# A helical minibinder against an HK97 gp10 family phage protein

The starting design is a 92-residue helical minibinder that lays its second helix across the target, an HK97 gp10 family phage protein from Treponema, with its first and third helices contributing on either side. All structures and binding outcomes here come from structure prediction, not from experiment.

Target sequence: MAKTGQFLSVELDISRAQAALSGTSKSLVSISRQTLGIIGRGTVDVVKKEIRATTKRRSGELLRSYRYKVKKDGSEMNVFPKGIKGENIFSKVMALSYGTENGRLRPRGFVQKGNNFIEGSEYEASIDRMIDRELAKYWS

Starting binder: MNKKLIKGFTIAIFYSQTAISKSKKKNSPSEILGIIINLRILIKIAKRQNFNTSVIEKLEKVLELDKDVMKDPDDPKIDEIIELLEEILKEL

Modelled complex:
């Protein structure tokens, strides 16, 4: 399974930082969760953009399948495909994003692009605006 | 009003950084991003509470160093980060 076989999704696990934050203030946990939501939405948008750019046929099903989820405790955000009726979405994602071992399908790299977005800076302004708005509610 | 919160928050960040520094998997991008998120929040709280400019500048330096560490897992700047956080805690 798992780690050596390829990533099916984009995962952001901040459990250590979240544990430290939760011991400090519950309102700051809420702000952190919203931060993960902004990053998750942006990541979904990047993944979908790359799918459109690299996958011409029947991309609509794949595009609709991608979403994000932030855990209630704020420890993790995942961007992942959710099953499409009548299809094994996970096999499709593995074949399309990473390519097949036999070379029949070229790597399209849309999961990888999602990871690059998380490690970049494009979402910083959005996060800053949200943090400012939320802090005005609690620490004005 | 929130000096105790800010000090506690800074201590929590310091312990998180120290734990990562001591770990065999030191520069985990996900764990560093979590610290970056916390630093962005802390800096904005410190600015709203009109904390000393020296403290804010050091916090901003820590944030920039953590961005470098996240992009390069083998970056040795974690020691400089820890030293800066120790300096900040002495000033709080």
């Amino acid at each position: 399974m798992a780690k050596t076989g390829q990533f099916l999704s984009v995962e952001l696990d901040i459990s250590r930082a979240q544990a430290a934050l939760s011991g400090t203030s519950k309102s700051l946990v809420s702000i952190s969760r919203q931060t993960l939501g902004i990053i998750g939405r942006g990541t979904v948008d990047v993944v979908k953009k790359e799918i459109r750019a690299t996958t011409k046929r029947r991309s609509g099903e794949l595009l609709r399948s991608y979403r994000y989820k932030v855990k209630k405790d704020g420890s993790e955000m995942n961007v992942f495909p959710k099953g499409i009726k009548g299809e094994n979405i996970f096999s499709k994602v593995m074949a399309l994003s990473y390519g097949t071992e036999n070379g029949r399908l070229r790597p399209r790299g849309f999961v990888q692009k999602g990871n690059n977005f998380i490690e970049g800076s494009e979402y910083e302004a959005s996060i800053d605006r949200m943090i400012d708005r939320e802090l005005a509610k609690y620490w004005s | 009003m929130n000096k105790k919160l800010i000090k506690g928050f800074t201590i929590a960040i310091f312990y998180s950084q120290t734990a990562i520094s001591k770990s065999k998997k030191k520069n985990s991008p996900s764990e560093i991003l979590g610290i970056i998120i916390n630093l962005r929040i802390l800096i904005k709280i410190a600015k709203r509470q009109n904390f000393n400019t020296s403290v804010i500048e050091k916090l901003e330096k820590v944030l920039e160093l953590d961005k470098d560490v996240m992009k390069d897992p083998d970056d040795p700047k974690i020691d400089e980060i820890i030293e800066l956080l120790e300096e900040i805690l002495k000033e709080l």

Along binder helix 2, L33, I37, I41 and I45 meet a largely hydrophobic surface that includes target L12, L28, I31, T35, I131 and L135. Binder R40 and K44, with K67 from helix 3, form salt bridges to an acidic stripe of target E124, D128 and D132. Binder helix 1 lies against target R16, A20, L21 and L28. Each variant is built on, and compared with, the best design so far, which I call the template.

## Helix 2 and the N-terminus

We begin with N2I and R48G together. Binder N2 hydrogen-bonds to target W139, while R48, in helix 2, rests on target L135 and A136 and hydrogen-bonds to the backbone of D132. Predicted binding deteriorates sharply. The variant has no reliable placement on the target. Both edits remove hydrogen-bonding side chains, and either could be responsible.

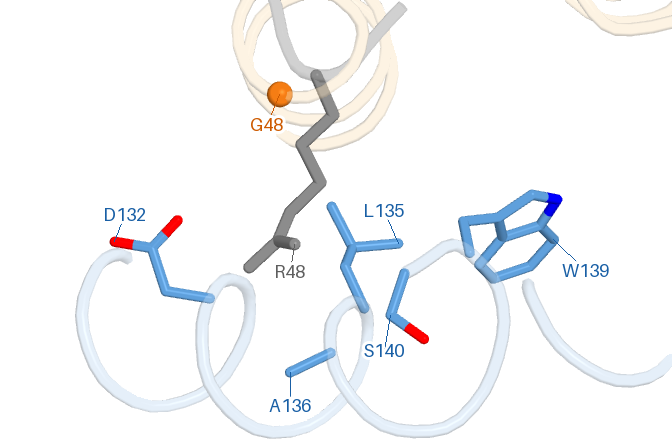
R48G near target D132, L135, A136 and W139, overlaid on the template's pose, with the old side chain gray, the new one orange and target residues blue. Only one of the repeated predictions is pictured each time, with dashes for its possible hydrogen bonds; some don't hold up in repeat predictions, and the text doesn't count them.

I41R replaces a helix 2 isoleucine that sits against target I31 and I131. Introduced into the binder, it gives a severely compromised predicted affinity. Again no dependable pose emerges, probably because burying a charge among aliphatic side chains is costly.

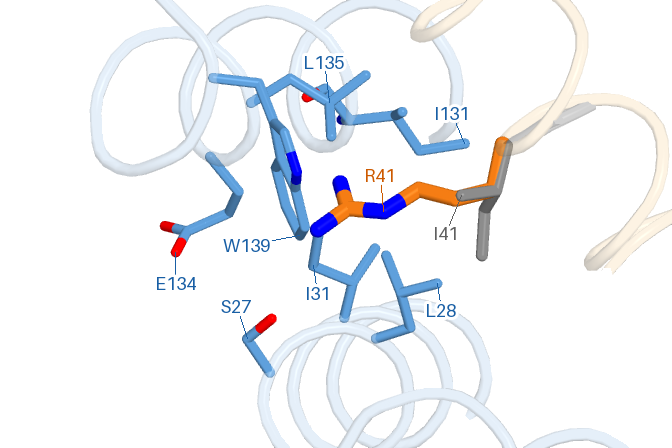
I41R overlaid on the template's pose, near target L28, I31, I131 and L135.

M1I changes the binder's first residue, which has no lasting contact with the target. It does not appreciably alter predicted binding. The isoleucine stays free too, which likely explains the indifference, although binder Y15 picks up target R16.

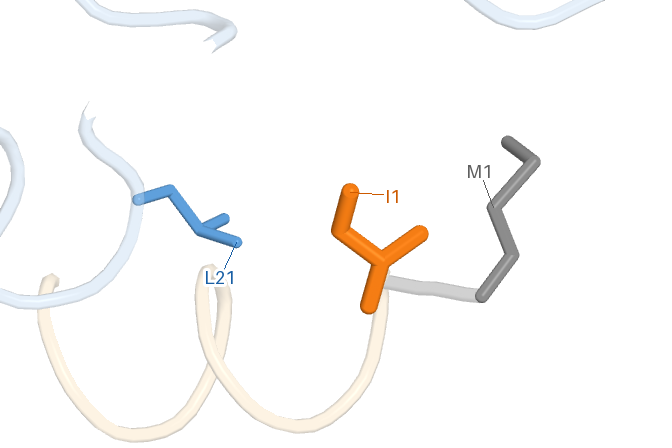
M1I near target L21, with the old binder overlaid on the new pose.

I37T and R40V both fall in helix 2, where I37 touches target T35 and R40 pairs with target E124 and D128. Together they appear to disfavor binding strongly in the prediction. The complex cannot be placed with confidence. Valine cannot form salt bridges and threonine offers less nonpolar surface, but this variant cannot separate the effects.

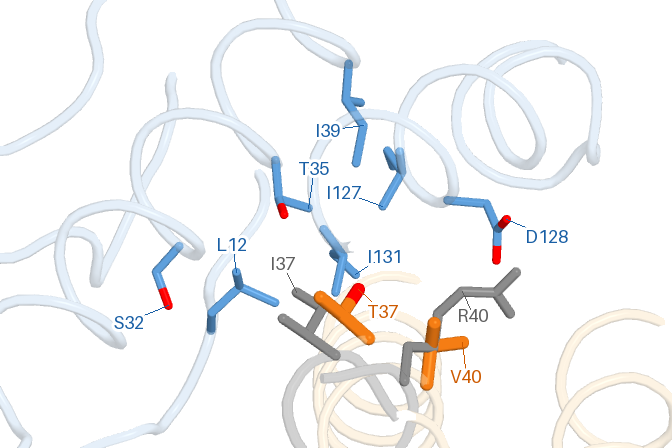
I37T and R40V with target L12, T35, I39, D128 and I131.

Next is I37T alone, changing only the residue against target T35. Predicted binding deteriorates drastically. With no credible pose here either, this edit suffices for the loss, and the cost of R40V remains unknown. Threonine is branched like isoleucine but shorter and polar, so I infer that the site needs hydrophobic bulk.

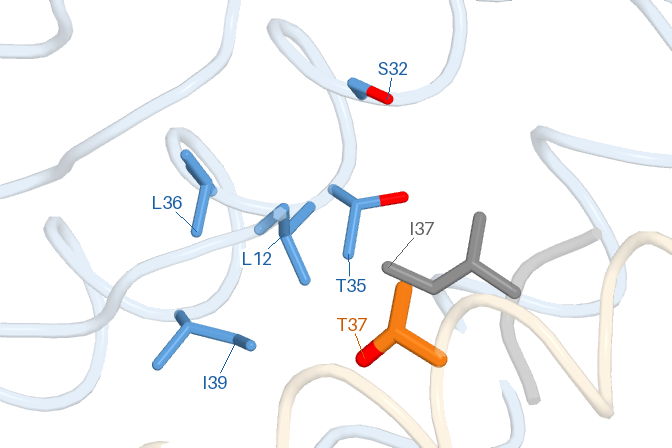
I37T with target L12, S32, T35, L36 and I39.

G8F fills a helix 1 position that has no persistent target contact, and R48Y replaces the arginine against target D132, L135 and A136. The pair gives a badly compromised predicted affinity. Binder F8 only grazes target A20, and Y48 trades the arginine's partners for target W139. Binder L5 gains target L28, while I41 loses target I131. The helix may be less well seated, though neither edit can be singled out.

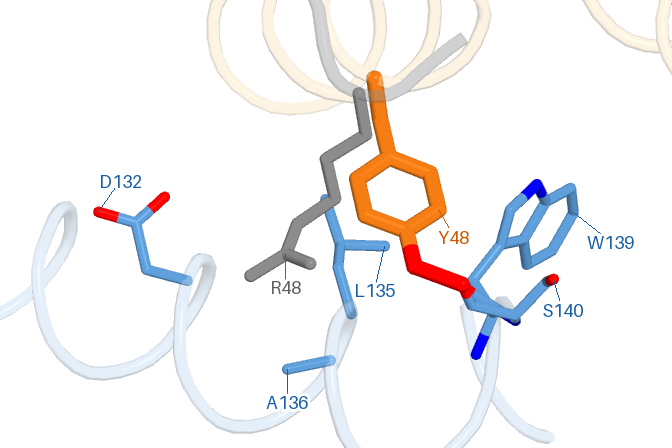
R48Y with target D132, L135, A136 and W139.

R48A cuts the same arginine back to a methyl group. In this binder, it greatly reduces predicted binding. Alanine makes no sustained contact, suggesting that the position needs enough reach to cover target L135 and A136.

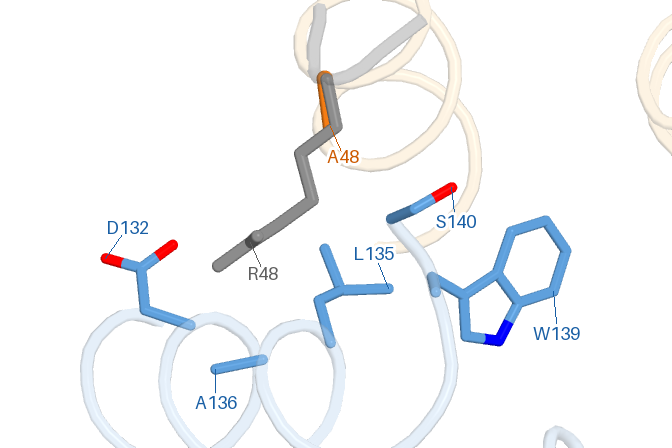
R48A with target D132, L135, A136 and W139.

R48Q puts a neutral, polar side chain in that arginine's place. Taken on its own, it appears strongly unfavorable to predicted binding. Glutamine keeps target L135 but loses A136 and the hydrogen bond to the D132 backbone, so partial coverage seems insufficient.

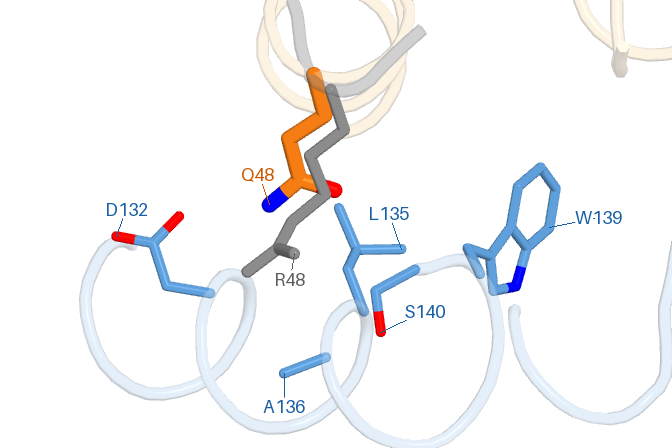
R48Q with target D132, L135, A136 and W139.

## The acidic stripe and the segment around target L12

G8W enlarges the unengaged helix 1 glycine, and K44R replaces a lysine that lies along target D128 and I131 and forms a salt bridge with D132. Predicted binding remains comparable. Binder W8 reaches target T24, I41 adds target S32, and R44 keeps the salt bridge, plausibly doing much the same job as lysine. The template stays unchanged.

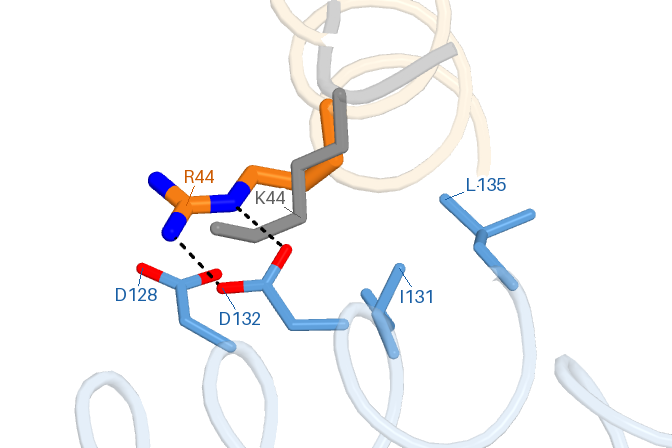
K44R with target D128, I131, D132 and L135.

N38E alters a helix 2 asparagine that only brushes target A17 and L21. It gives an improved predicted affinity and becomes the template. The pose shifts, with E38 lying against target L12 and hydrogen-bonding to the backbone of D13. Binder L33 and I37 both gain target I39, and Y15 gains target R16. A carboxylate is a good acceptor for a backbone amide, and this anchor may help seat the neighboring hydrophobic residues.

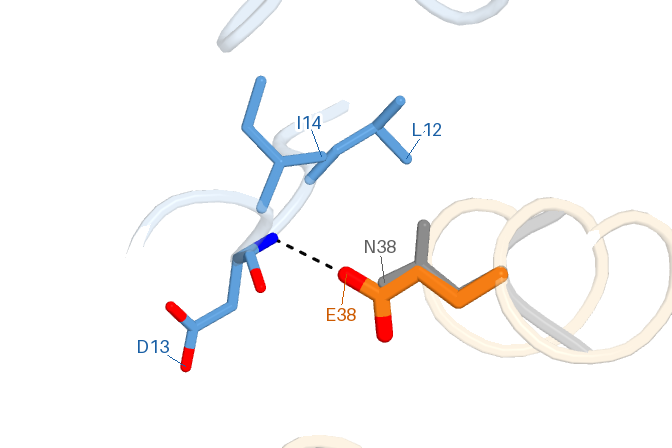
N38E with target L12, D13 and I14, the old binder overlaid on the new pose.

K44H and R48F come next. In this template K44 still pairs with target D132 and touches D128 and I131, while R48 rests on target L135 and A136 without its earlier hydrogen bond. The combination boosts predicted binding, and both edits are carried forward.

Binder H44 hydrogen-bonds to target D128 and D132, and F48 covers target L135, A136 and W139. Binder Q49 also reaches that tryptophan, though I41 loses target I131. Histidine seems suited to the acids and phenylalanine to the nonpolar patch, but neither is tested alone. The earlier tyrosine missed L135 and A136 in a different background, so an aromatic ring is no guarantee.

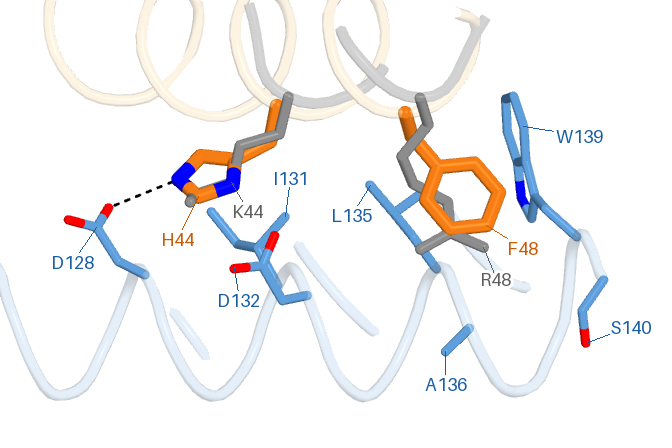
K44H and R48F with target D128, I131, D132, L135, A136 and W139.

## Helix 1 and the periphery

K4E reverses a helix 1 charge that just skims target A20, and K25G changes a loop residue with no regular target partner. The pair appears binding-neutral in the prediction. Binder E4 skims the same alanine and G25 remains free, so both are probably too peripheral to matter.

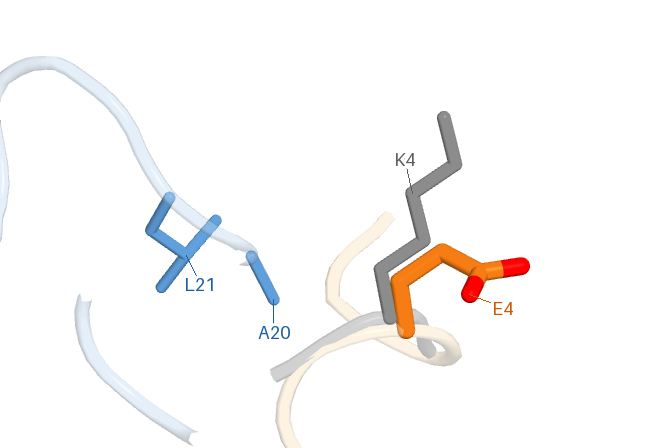
K4E near target A20 and L21.

G8F is now tried alone, where the glycine lightly touches target R16, A17 and A20. Predicted binding remains comparable. The ring settles on target A17, but binder A12 loses target R16, and the changes may offset each other.

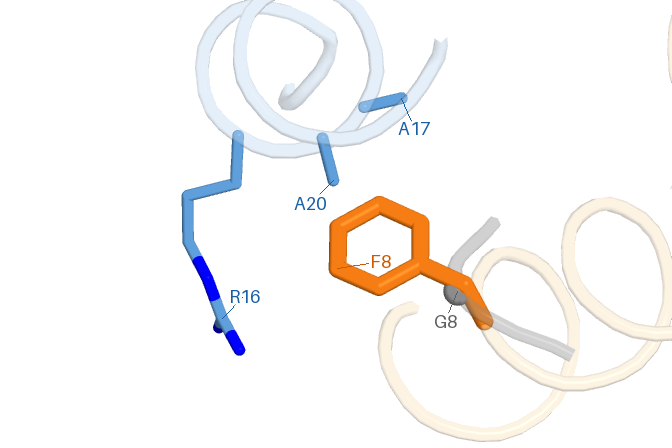
G8F with target R16, A17 and A20.

A12L enlarges a helix 1 alanine lying against target D13 and R16. Predicted affinity is conserved. The leucine contacts target A17 instead, binder Y15 loses target R16, and binder E38 sits close to the like-charged target D13. The extra bulk seems to rearrange contacts without net benefit.

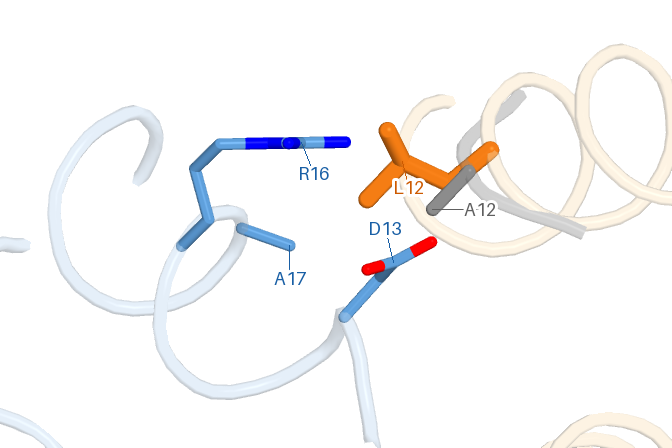
A12L with target D13, R16 and A17.

K4E returns, at the lysine beside target A20, with D74S in a binder loop position that does not engage the target. These edits do not noticeably alter predicted binding. Binder E4 again only skims A20 and S74 finds no partner, consistent with both lying outside the working interface.

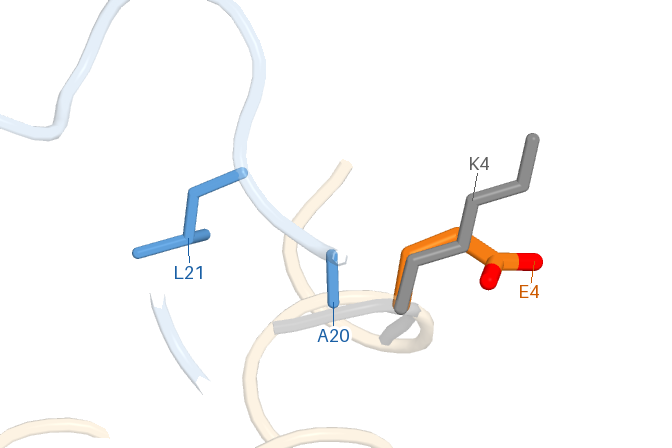
K4E alongside target A20 and L21.

Y15S removes a helix 1 ring that leans on target R16. Taken on its own, it appears neutral for predicted binding. Serine hydrogen-bonds to the same arginine, perhaps compensating for the lost packing.

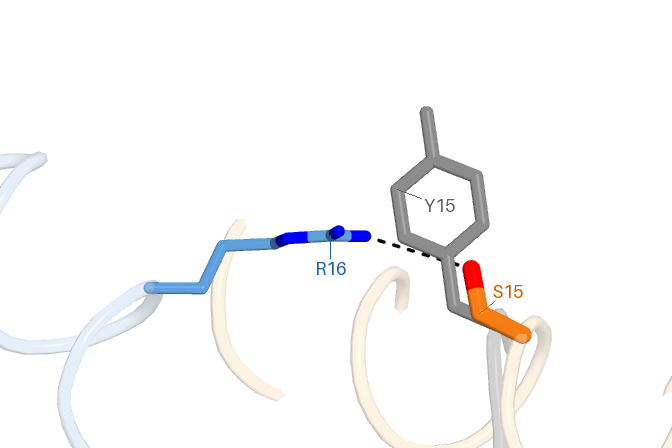
Y15S with target R16.

F9W and F48K change the binder rings that contact, respectively, target A17 and L28, and target L135, A136 and W139. Predicted binding deteriorates. Binder W9 keeps its partners, while K48 forms a salt bridge with target D132 and retains L135 but gives up A136 and W139. The pose shifts: helix 1 gains contacts with target A17, A20 and L28 but loses one with L21, and binder S30 and L33 let go of target S9 and V10. Either the larger ring or the uncovered nonpolar patch could be the cause.

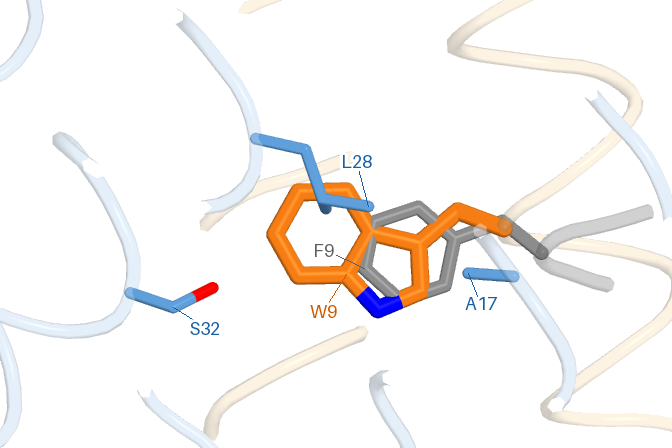
F9W with target A17, L28 and S32.

N2D changes an asparagine that now only grazes target W139, and F9Y adds a hydroxyl to the ring against target A17 and L28. Predicted affinity is conserved. Binder D2 lies against the tryptophan and Y9 keeps the phenylalanine's partners, so the hydroxyl seems tolerated. The template is still the N38E, K44H and R48F design.

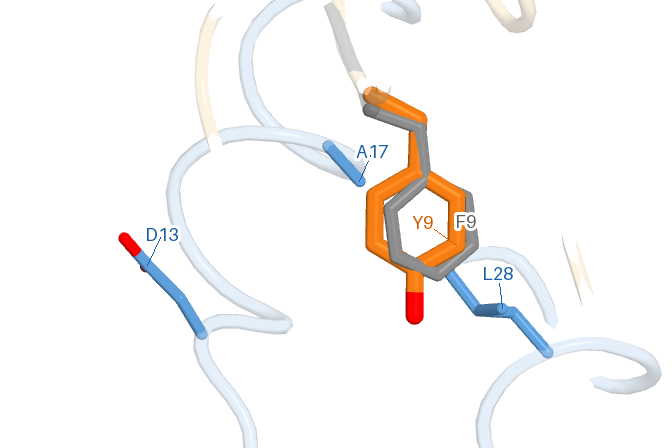
F9Y with target D13, A17 and L28.

L5V shortens a helix 1 leucine touching target L21 and W139, and G8F replaces the glycine close to target R16, A17 and A20. Together they boost predicted binding, and both are kept. Binder V5 rests on target A20 and L21, and F8 on target R16 and A20, while binder A12 loses R16. Since G8F alone was neutral, valine may let the ring seat differently, or may help by itself; L5V is never isolated.

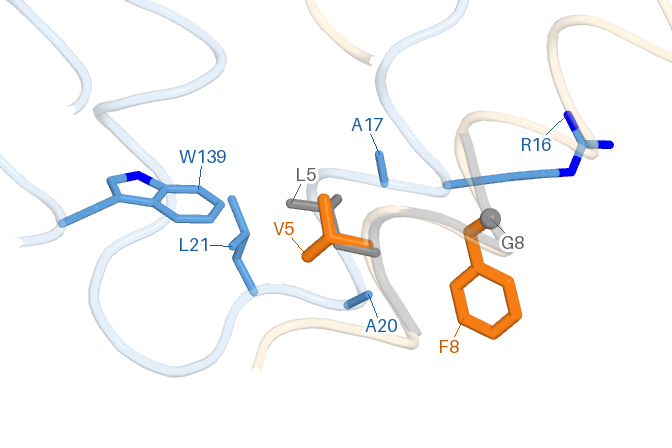
L5V and G8F with target R16, A17, A20, L21 and W139.

## What the target wants

The best design carries L5V, G8F, N38E, K44H and R48F. It is predicted to bind far better than the start, with a confidently modelled interface.

Final binder: MNKKVIKFFTIAIFYSQTAISKSKKKNSPSEILGIIIELRILIHIAKFQNFNTSVIEKLEKVLELDKDVMKDPDDPKIDEIIELLEEILKEL

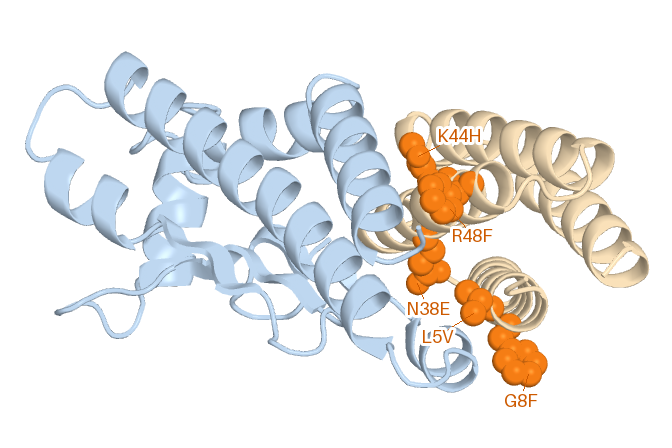
The final complex, with the target pale blue, the binder pale orange and the side chains that differ from the start as orange spheres.

The predictions favor a hydrophobic face on binder helix 2, with I37 against target L12, T35 and I39, and I41 against target I31, flanked by binder L33 and I45. Binder position 48 wants a large side chain covering target L135 and A136, and the best design's phenylalanine also reaches W139. Around this core they favor glutamate at binder 38 for the target D13 backbone, and basic or hydrogen-bonding side chains at binder 40, 44 and 67 for the acidic stripe, although 40 is never varied alone and 67 never at all.

On binder helix 1, they favor V5 together with F8 over target R16, A20 and L21, and phenylalanine or tyrosine at 9 against target A17 and L28. Binder positions 1, 4, 12, 15, 25 and 74 tolerate the changes tried. The predictions argue against a small polar residue at binder 37, a buried charge at 41, and any side chain at 48 that leaves the target's nonpolar patch uncovered.